# Replacements in a minibinder against an MpsC domain protein

A glycine lies in an accessible strand of the target, its backbone available for pairing, with an arginine-bearing loop just before it. The target is the Na+-translocating membrane potential-generating system MpsC domain-containing protein from Planctomycetia, and the binder has 74 residues. Every structure and every effect on binding here comes from computation, and none is measured.

Target sequence, possibly one domain of the protein: MSEKGKNSEGAFQYLVGVLEEAVQEGADSVGLEREGGDLMVVQYSKRSGLAQGPVPKELEQALVDEIIHRAGLAHTSRGEIQIDLAGRDYRVIVDERDDWGESAFNLLLKKSTKRRK

Starting binder: MRIELEVNVDDIQEAFRAVRGALRELEPLRNPPFRIDFSPDPDSEQEVLGYRLRLRPAPDDPDTLIVTIERIPQ

The two are predicted to dock like this:
Amino acid sequence: MSEKGKNSEGAFQYLVGVLEEAVQEGADSVGLEREGGDLMVVQYSKRSGLAQGPVPKELEQALVDEIIHRAGLAHTSRGEIQIDLAGRDYRVIVDERDDWGESAFNLLLKKSTKRRK
Amino acid sequence: MRIELEVNVDDIQEAFRAVRGALRELEPLRNPPFRIDFSPDPDSEQEVLGYRLRLRPAPDDPDTLIVTIERIPQ
């Protein structure tokens, strides 16, 4: 079992965990935002922001690659990920931006009430 | 040290980033978790990362908050 395989699998599991926590907290969106050489996780609600800390350095690139791949961002800056979060299907609308040559994202959480599976 | 800035609450993400940017200029090596609530109450205060944040609406613009950031004395 290679460490590269563990990092890719771990990156997706990390993303799911971040998004499930945001759903549980009632957030509207999650930002993955560049600051100080880190990719910071931020939950946003109607009137508040919660900075939760940086993505672990060993997962950062794999997480970026996974989001780009799953959201179909190879030739566009906006895409979607269909994903089950805490037992409910979500459309995660992904907007990518470039911060000094590094990817950053806004992940808007929208419940999916149609086309389950 | 004291910083004052204006933020627009119509864009909470931009408002949060502006305040976080100001805090980072004051303490560039700290990344602990923190929360900022942009629902101001007169005379309300929040403590963020050892700093006192005061938020109040601008006198002539209800969508603009004036944010004051001061280091809490130890």
């Amino acid at each position: 079992m290679s460490e590269k395989g563990k990092n890719s699998e771990g990156a997706f599991q990390y993303l799911v965990g971040v998004l499930e926590e945001a759903v549980q907290e009632g957030a509207d969106s999650v930002g993955l935002e560049r600051e100080g050489g880190d990719l910071m996780v931020v939950q946003y609600s109607k009137r508040s922001g919660l900075a939760q800390g940086p993505v672990p350095k060993e997962l950062e690139q794999a997480l970026v690659d996974e989001i780009i791949h799953r959201a179909g961002l190879a030739h566009t800056s906006r895409g979607e990920i269909q994903i089950d979060l805490a037992g409910r299907d979500y459309r995660v609308i992904v907007d990518e931006r470039d911060d000094w040559g590094e990817s950053a994202f806004n992940l808007l959480l929208k419940k999916s009430t149609k086309r389950r599976k | 040290m004291r910083i004052e800035l204006e933020v627009n609450v119509d864009d909470i993400q931009e408002a949060f980033r502006a305040v976080r940017g100001a805090l980072r200029e004051l303490e560039p090596l700290r990344n602990p978790p923190f929360r900022i609530d942009f629902s101001p109450d007169p005379d309300s205060e929040q403590e963020v990362l050892g700093y006192r944040l005061r938020l109040r609406p601008a006198p002539d613009d209800p969508d603009t908050l004036i944010v004051t950031i001061e280091r809490i004395p130890q």

That glycine is target Gly49. The binder's second strand runs alongside it, with Phe34, Ile36 and Phe38 making backbone hydrogen bonds to target Ala51, Gly49 and Arg47, respectively. From the binder's first helix, Phe16 rests on target Val42, Tyr44, Gly49 and Ala51, while Arg17, Arg20 and Arg24 face target Glu33 and Glu35. Each round modifies the running best, initially the starting binder.

## Round 1: Arg24Tyr + Phe34Val

Judged against the running best, Arg24Tyr + Phe34Val confers essentially no change in predicted binding. In the helix, Tyr24 only grazes target Glu35, where arginine lay against it. In the strand, Val34 keeps the backbone bond to target Ala51 but loses the ring's packing. New contacts, from binder Phe16 to target Leu50 and binder Arg20 to target Ala51, may offset the losses. The pair is set aside.

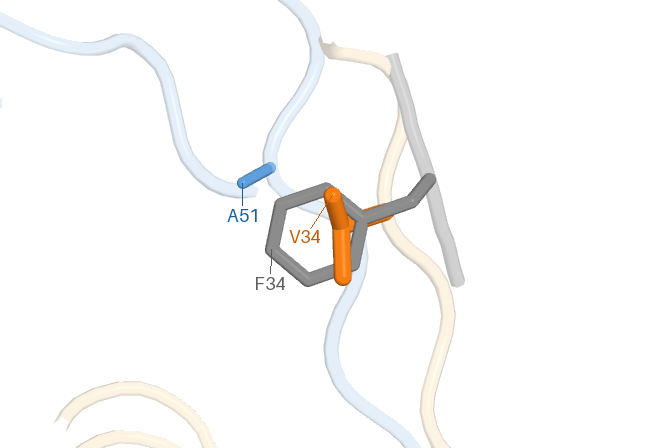
Phe34Val beside target Ala51, with the old side chain in gray, the new in orange and target residues in blue. Here and below, any dashes link polar atoms that lie close in one sampled model; a bond that most other predictions lack is treated as absent in the text.

## Round 2: Ile12Asp + Phe16His

The complex bearing Ile12Asp + Phe16His is predicted to be looser than with the running best. Ile12 packs against target Arg47 and Ser48, whereas Asp12 hardly reaches the loop. His16 hydrogen-bonds to the backbone of target Gly49 but lets go of target Val42 and Ala51. Making these helix positions polar probably sacrifices useful nonpolar contact, though their shares cannot be separated. Neither is kept.

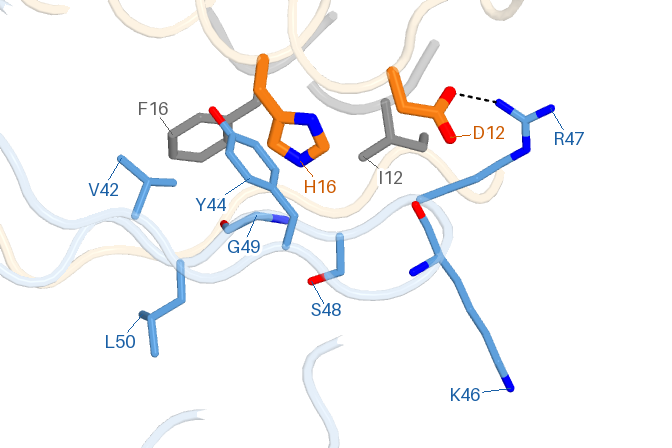
Phe16His and Ile12Asp with target Val42, Tyr44, Arg47, Ser48 and Gly49.

## Round 3: Ile36Val

Note on Ile36Val: predicted binding goes up. Valine keeps the backbone bond to target Gly49 and, like isoleucine, is a branched residue suited to strands. Binder Phe16 now reaches target Leu50, while binder Arg20 stops packing on target Glu35. Removing one carbon may let the surrounding side chains settle more closely. This becomes the running best.

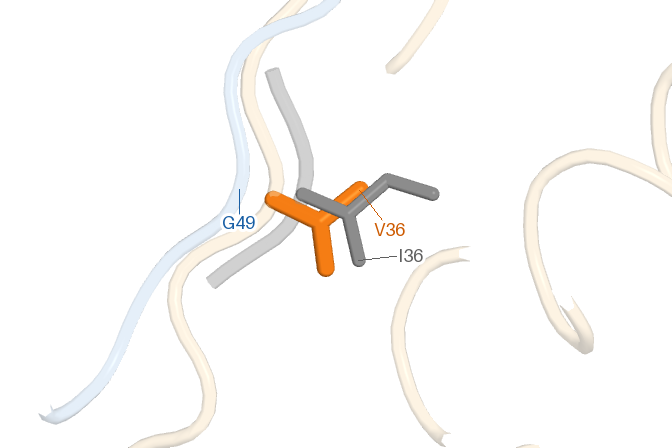
Ile36Val opposite target Gly49.

## Round 4: Leu5Ile + Arg30Leu + Asn31Arg

Against the running best, Leu5Ile + Arg30Leu + Asn31Arg confers improved predicted binding. None of the new side chains holds a steady target contact, and loop position 31 gives up its contact with target Met40. However, neighbouring binder Pro32 now settles on target Met40 and Ala51, and binder Arg20 hydrogen-bonds to target Tyr44. A repositioned loop is a plausible cause, with no single replacement creditable. All three carry forward.

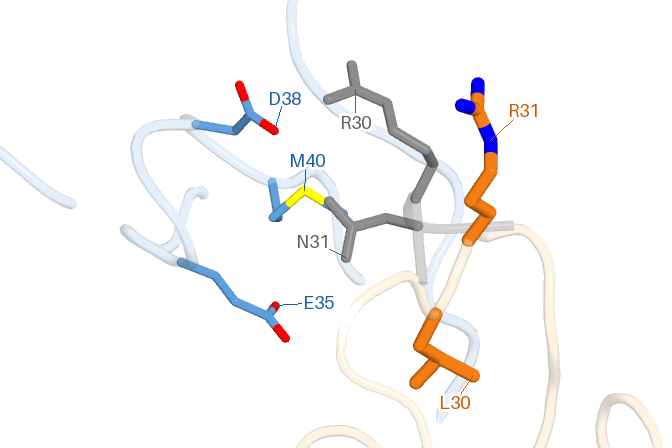
Asn31Arg and Arg30Leu near target Glu35, Asp38 and Met40.

## Round 5: Pro33Ser + Arg35Ile + Asp37Asn

With Pro33Ser + Arg35Ile + Asp37Asn, the modelled complex is far looser. Ser33 has only a faint hold where proline packed on target Gln52. Ile35 still meets target Leu50 but cannot make arginine's salt bridge to target Glu25, and position 37 stays marginal. Binder Pro32 also leaves target Met40 and Ala51, suggesting a disturbed loop ahead of the strand. The set is dropped.

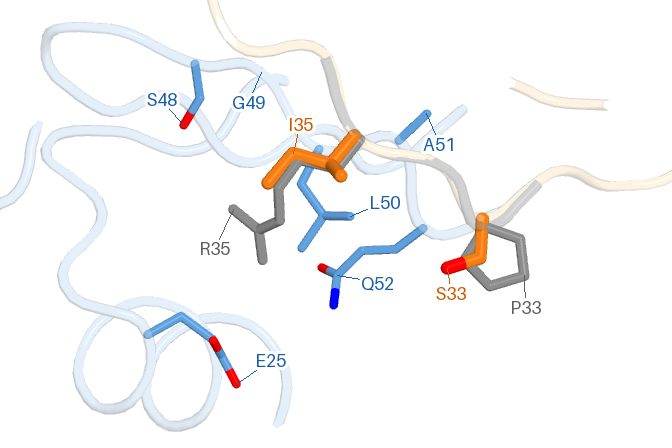
Arg35Ile and Pro33Ser with target Glu25, Leu50, Ala51 and Gln52.

## Round 6: Ile12Val + Arg24Met + Phe38Met

Note on Ile12Val + Arg24Met + Phe38Met: predicted binding goes down. Val12 still touches target Lys46 and Arg47 and adds target Ser48. Neutral Met24 loses the salt bridge that Arg24 by now makes with target Glu35. Met38 retains the backbone bond to target Arg47 without the ring's packing. Either loss could contribute, and the running best stands.

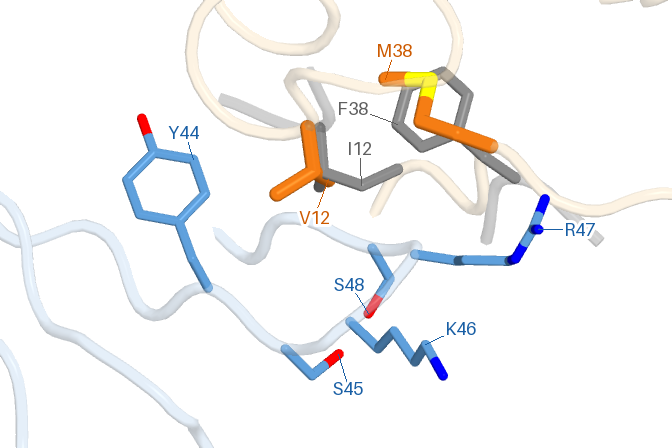
Ile12Val and Phe38Met around target Lys46, Arg47 and Ser48.

## Round 7: Met1Gly + Pro32Phe

Judged against the running best, Met1Gly + Pro32Phe is predicted to improve binding. Position 1 has no lasting target contact in either form. Phe32 covers target Met40, Ala51, Gln52 and Gly53, as proline does, and extends to target Pro54, while binder Pro33 eases off target Gln52. A broad ring suits this largely nonpolar patch and is the likelier contributor, although it is not tested alone here. Both replacements are adopted.

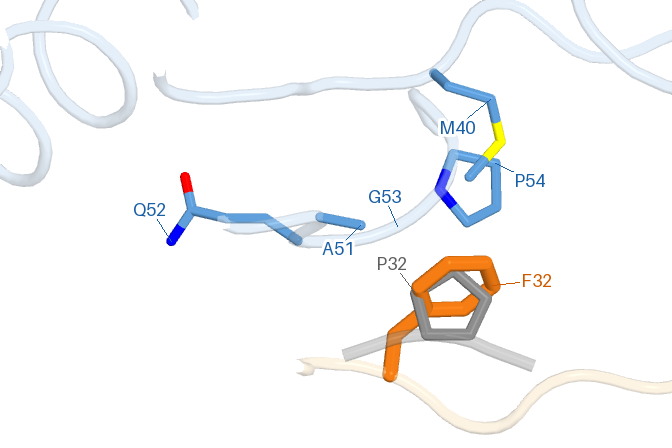
Pro32Phe with target Met40, Ala51, Gln52, Gly53 and Pro54.

## Round 8: Phe34Ile + Phe38Trp

The complex carrying Phe34Ile + Phe38Trp is likely looser than with the running best, by prediction. Both backbone bonds survive. Ile34 no longer packs on target Ala51, while the larger Trp38 spreads from target Arg47 onto Ser48. Binder Ile12 loses target Arg47, and binder Gln13 loses its hydrogen bond to target Asn106. Since valine at 34 was tolerated in round 1, crowding by tryptophan is a possible, unisolated cause. Neither is retained.

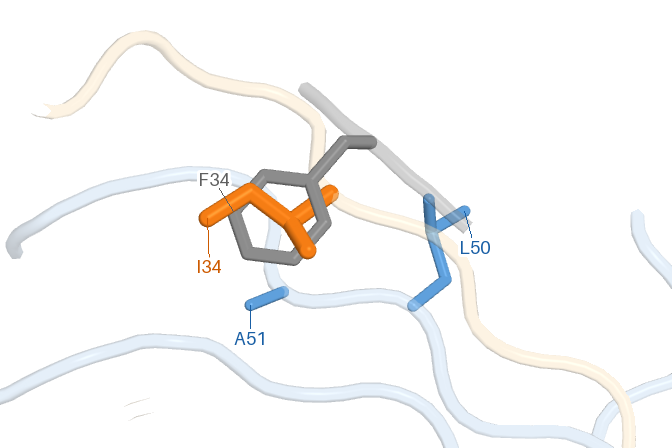
Phe34Ile beside target Leu50 and Ala51.

## Round 9: Thr64Val

Note on Thr64Val: predicted binding stays about where it is. The replacement trades a hydroxyl for a methyl in the binder's fifth strand. Neither residue engages the target, which fits the lack of effect, and Thr64 stays.

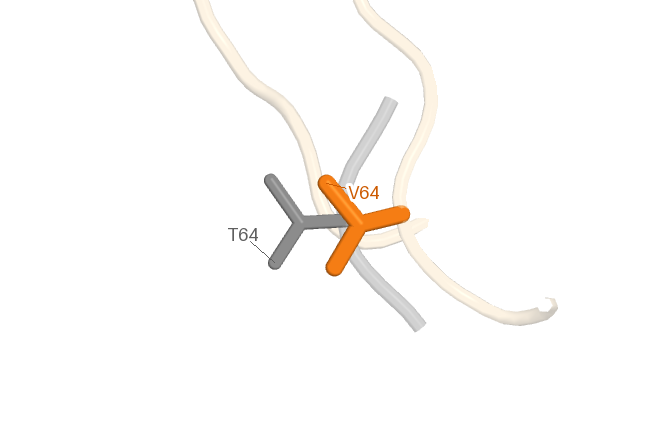
Thr64Val, with no target residue near enough to draw.

## Round 10: Gly1Met + Phe32Glu + Leu55Phe

Relative to the running best, Gly1Met + Phe32Glu + Leu55Phe confers diminished predicted binding. Binder positions 1 and 55 stay off the interface. Glu32 abandons the whole patch of target Met40 and Ala51 through Pro54, probably because a carboxylate is better solvated by water. That is the most visible loss, though effects on the fold are possible. The set is discarded.

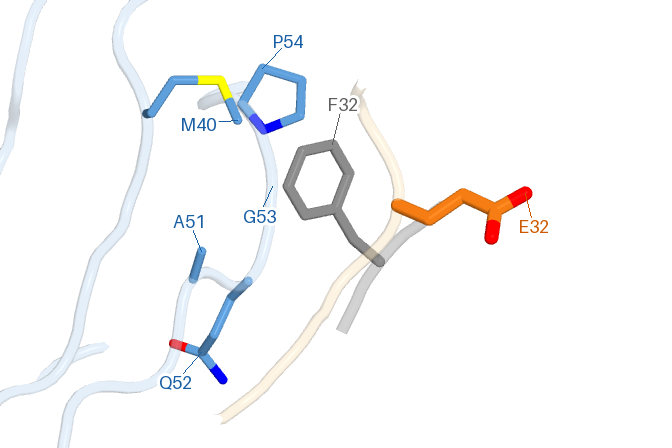
Phe32Glu near target Met40 and Ala51 through Pro54.

## Round 11: Arg24Tyr + Phe32Ile

The binder bearing Arg24Tyr + Phe32Ile forms a looser predicted complex. Tyr24 lies against target Glu35 without a salt bridge. Ile32, although hydrophobic, finds no stable contact with the target's Met40 patch, so shape appears to matter as well as polarity. A new salt bridge from binder Arg31 to target Asp38 does not make up the difference. The running best is unchanged.

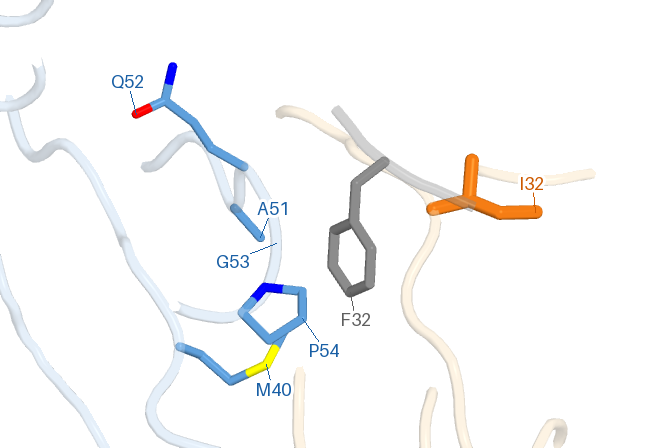
Phe32Ile by target Met40, Ala51, Gln52, Gly53 and Pro54.

## Round 12: Phe34Tyr + Arg35Leu

Note on Phe34Tyr + Arg35Leu: computed binding holds roughly level. Tyr34 preserves both the backbone bond and the ring contact with target Ala51. Leu35 keeps the packing on target Leu50 but gives up the salt bridge to target Glu25. That bridge therefore looks dispensable, at least alongside Tyr34. The pair is not adopted.

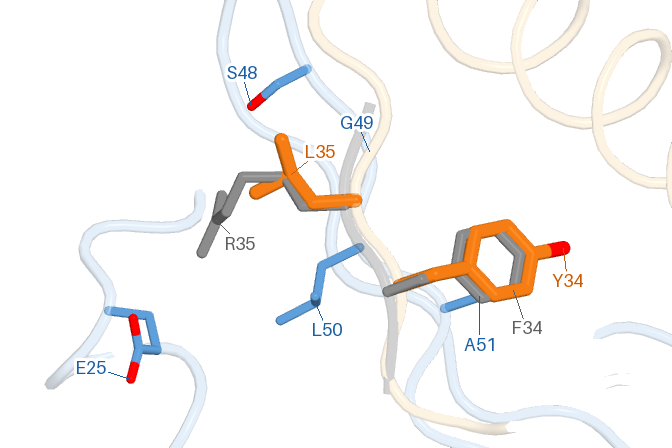
Arg35Leu and Phe34Tyr with target Glu25, Leu50 and Ala51.

## Round 13: Arg20Glu + Val36Ser

Judged against the running best, Arg20Glu + Val36Ser confers sharply diminished predicted binding. The variant cannot be placed reliably on the target, so its contacts are unknown. Arg20 bridges target Glu33 and Glu35, which a glutamate would be expected to repel. Serine also removes a nonpolar, strand-favoring side chain opposite target Gly49. Either could be responsible, and both are dropped.

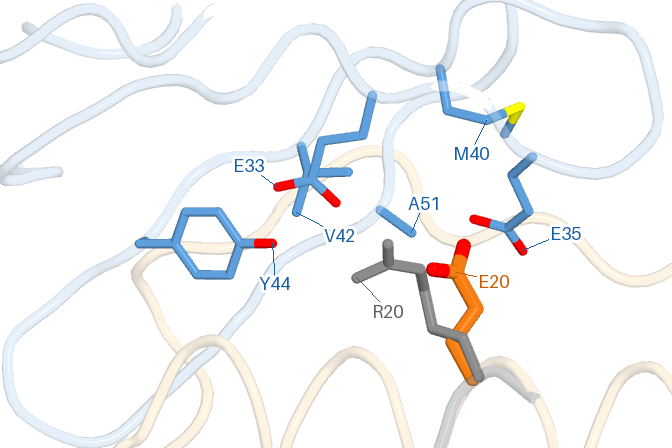
Arg20Glu, laid onto the earlier design's pose, with target Glu33, Glu35, Val42 and Tyr44.

## Round 14: Pro33Glu + Arg35Ala

The modelled complex with Pro33Glu + Arg35Ala is much looser. The binder's new Glu33 packs on target Leu50 and Gln52, which proline only brushes. Ala35 keeps target Leu50 but loses the bridge to target Glu25. Meanwhile binder Phe32 comes off target Met40, Ala51 and Gln52. As in round 5, replacing Pro33 coincides with displacement of its neighbour, suggesting that proline's rigidity positions the loop. Neither replacement stays.

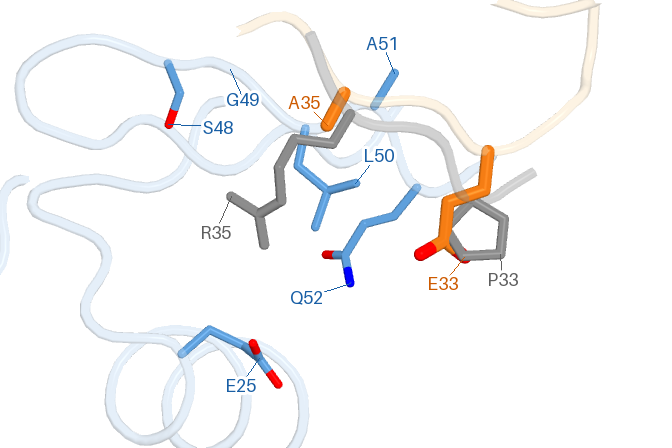
Arg35Ala and Pro33Glu near target Glu25, Leu50 and Gln52.

## Round 15: Arg24Ser + Phe38Val + Pro40Glu

Note on Arg24Ser + Phe38Val + Pro40Glu: predicted binding falls steeply. Ser24 offers target Glu35 a hydrogen bond in place of a salt bridge. Val38 keeps its backbone bond but stops packing on target Arg47. Binder Glu40 gains a salt bridge to that arginine, evidently too little to compensate for the other changes, which include losing a proline's restraint on the loop. The set is rejected.

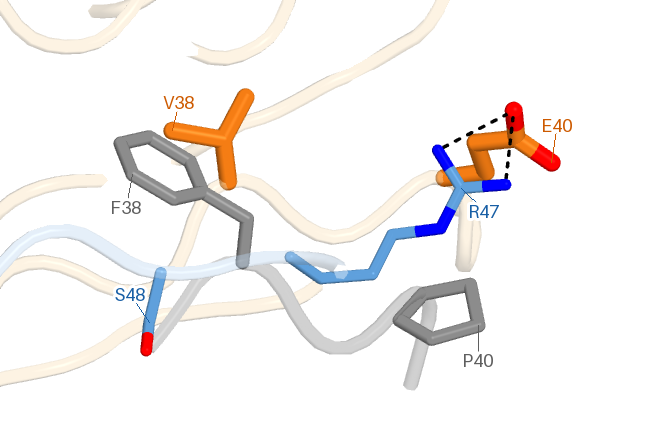
Phe38Val and Pro40Glu beside target Arg47 and Ser48.

## Round 16: Asp37Arg

Against the running best, Asp37Arg confers greatly diminished predicted binding. In the pairing strand, Asp37 only skims target Arg47 and Ser48, whereas Arg37 lies on target Leu50. These contacts do not explain so large a drop. Reversing the charge near target Lys46 and Arg47, and close to binder Arg35, may be unfavorable. Asp37 is kept.

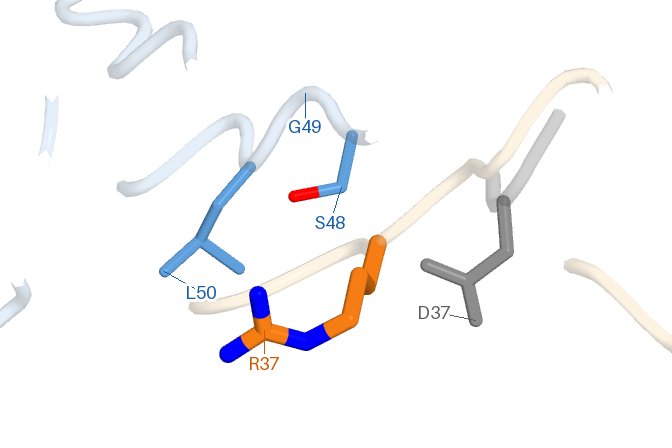
Asp37Arg with target Ser48, Gly49 and Leu50, the old binder laid onto the new pose.

## Round 17: Phe16Pro + Val36Thr

With Phe16Pro + Val36Thr, the complex is predicted to be far looser, and no dependable binding arrangement emerges. Proline removes the ring covering target Val42, Tyr44 and Gly49 through Ala51, and it tends to break helices. Threonine keeps valine's shape but adds a hydroxyl opposite target Gly49. Proline is the stronger suspect on chemical grounds only. Both are discarded.

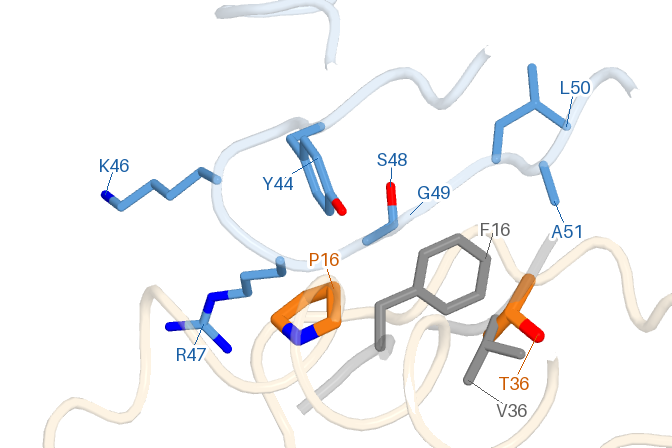
Phe16Pro and Val36Thr, laid onto the earlier design's pose, with target Tyr44 and Gly49 through Ala51.

## Round 18: Phe32Lys

Note on Phe32Lys: predicted binding declines. Lysine makes no steady contact with target Met40 or Ala51 through Pro54, and renewed packing of binder Pro33 on target Gln52 does not compensate. This lone replacement shows that the side chain at 32 matters in the model. Proline and phenylalanine occupy the patch while glutamate, isoleucine and lysine do not, suggesting a preference for a nonpolar ring. Phe32 remains.

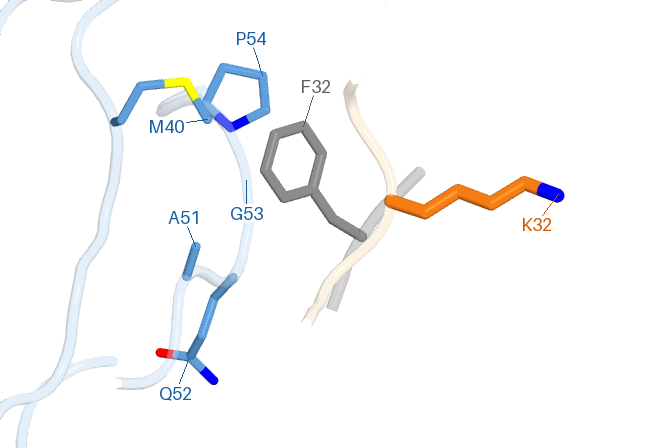
Phe32Lys near target Met40, Ala51, Gln52, Gly53 and Pro54.

## Round 19: Ile12Val + Pro33Phe + Arg35Leu

Judged against the running best, Ile12Val + Pro33Phe + Arg35Leu is predicted to weaken binding greatly. Val12 widens its contact from target Arg47 to include Tyr44, Lys46 and Ser48, and Phe33 packs on target Leu50 and Gln52. Leu35 loses the bridge to target Glu25, and binder Phe32 again leaves target Met40, Ala51 and Gln52. Because Leu35 was tolerated in round 12, suspicion falls mainly on losing Pro33, which is never replaced alone. The set is dropped.

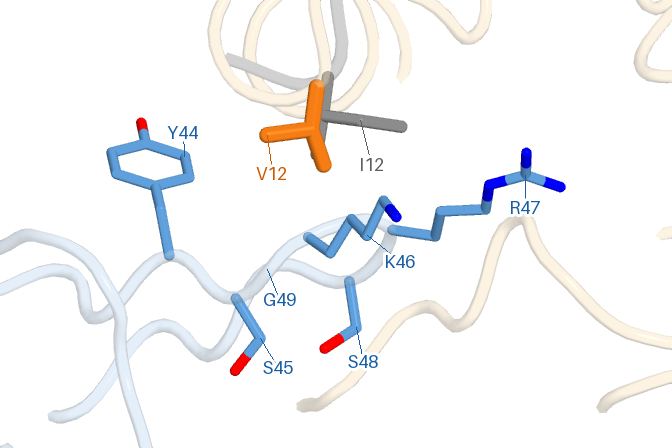
Ile12Val with target Tyr44, Lys46, Arg47 and Ser48.

## The overall best design

The overall best comes from round 7 and carries Met1Gly + Leu5Ile + Arg30Leu + Asn31Arg + Pro32Phe + Ile36Val. Its predicted binding is far better than the starting binder's, and its interface is modelled with confidence.

Final binder: GRIEIEVNVDDIQEAFRAVRGALRELEPLLRFPFRVDFSPDPDSEQEVLGYRLRLRPAPDDPDTLIVTIERIPQ

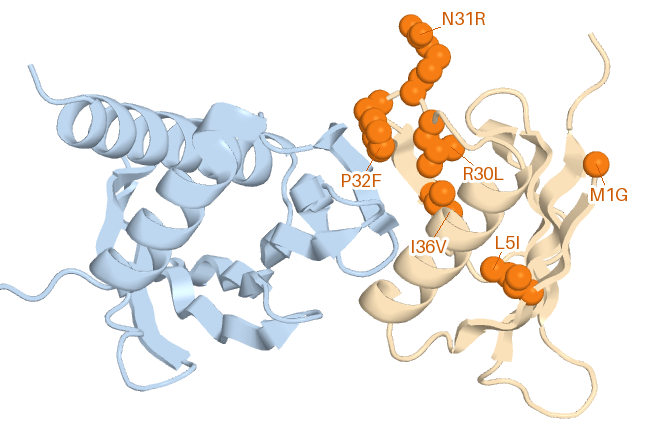
The whole final complex, with the target in pale blue, the binder in pale orange and side chains that differ from the start as orange spheres.

## What this target wants from a binder

The predictions favor a strand whose positions 34, 36 and 38 pair through the backbone with target Ala51, Gly49 and Arg47. Valine is preferred to isoleucine at 36. Positions 34 and 35 allow some variation, while 38 does best as phenylalanine, lying with binder Pro40 against target Arg47.

They also favor aromatic cover on the nonpolar surfaces, with binder Phe16 over target Val42, Tyr44 and Gly49 through Ala51, and binder Phe32 over target Met40 and Ala51 through Pro54. Binder Pro33 appears to hold the latter ring in place. Along the helix, the favored design has nonpolar Ile12 at the target's Arg47 loop, Gln13 bonding to target Asn106, and arginines at 17, 20 and 24 facing target Glu33 and Glu35.

The predictions argue against lysine, glutamate or isoleucine at binder position 32 and arginine at 37. With less certainty, since the replacements come in groups, they also disfavor replacing Pro33, an acid at 20, proline at 16, and polar side chains at 12, 16 or 36. New contacts often accompany weaker predicted binding when existing packing is lost, so each replacement is best judged together with what happens to its neighbours.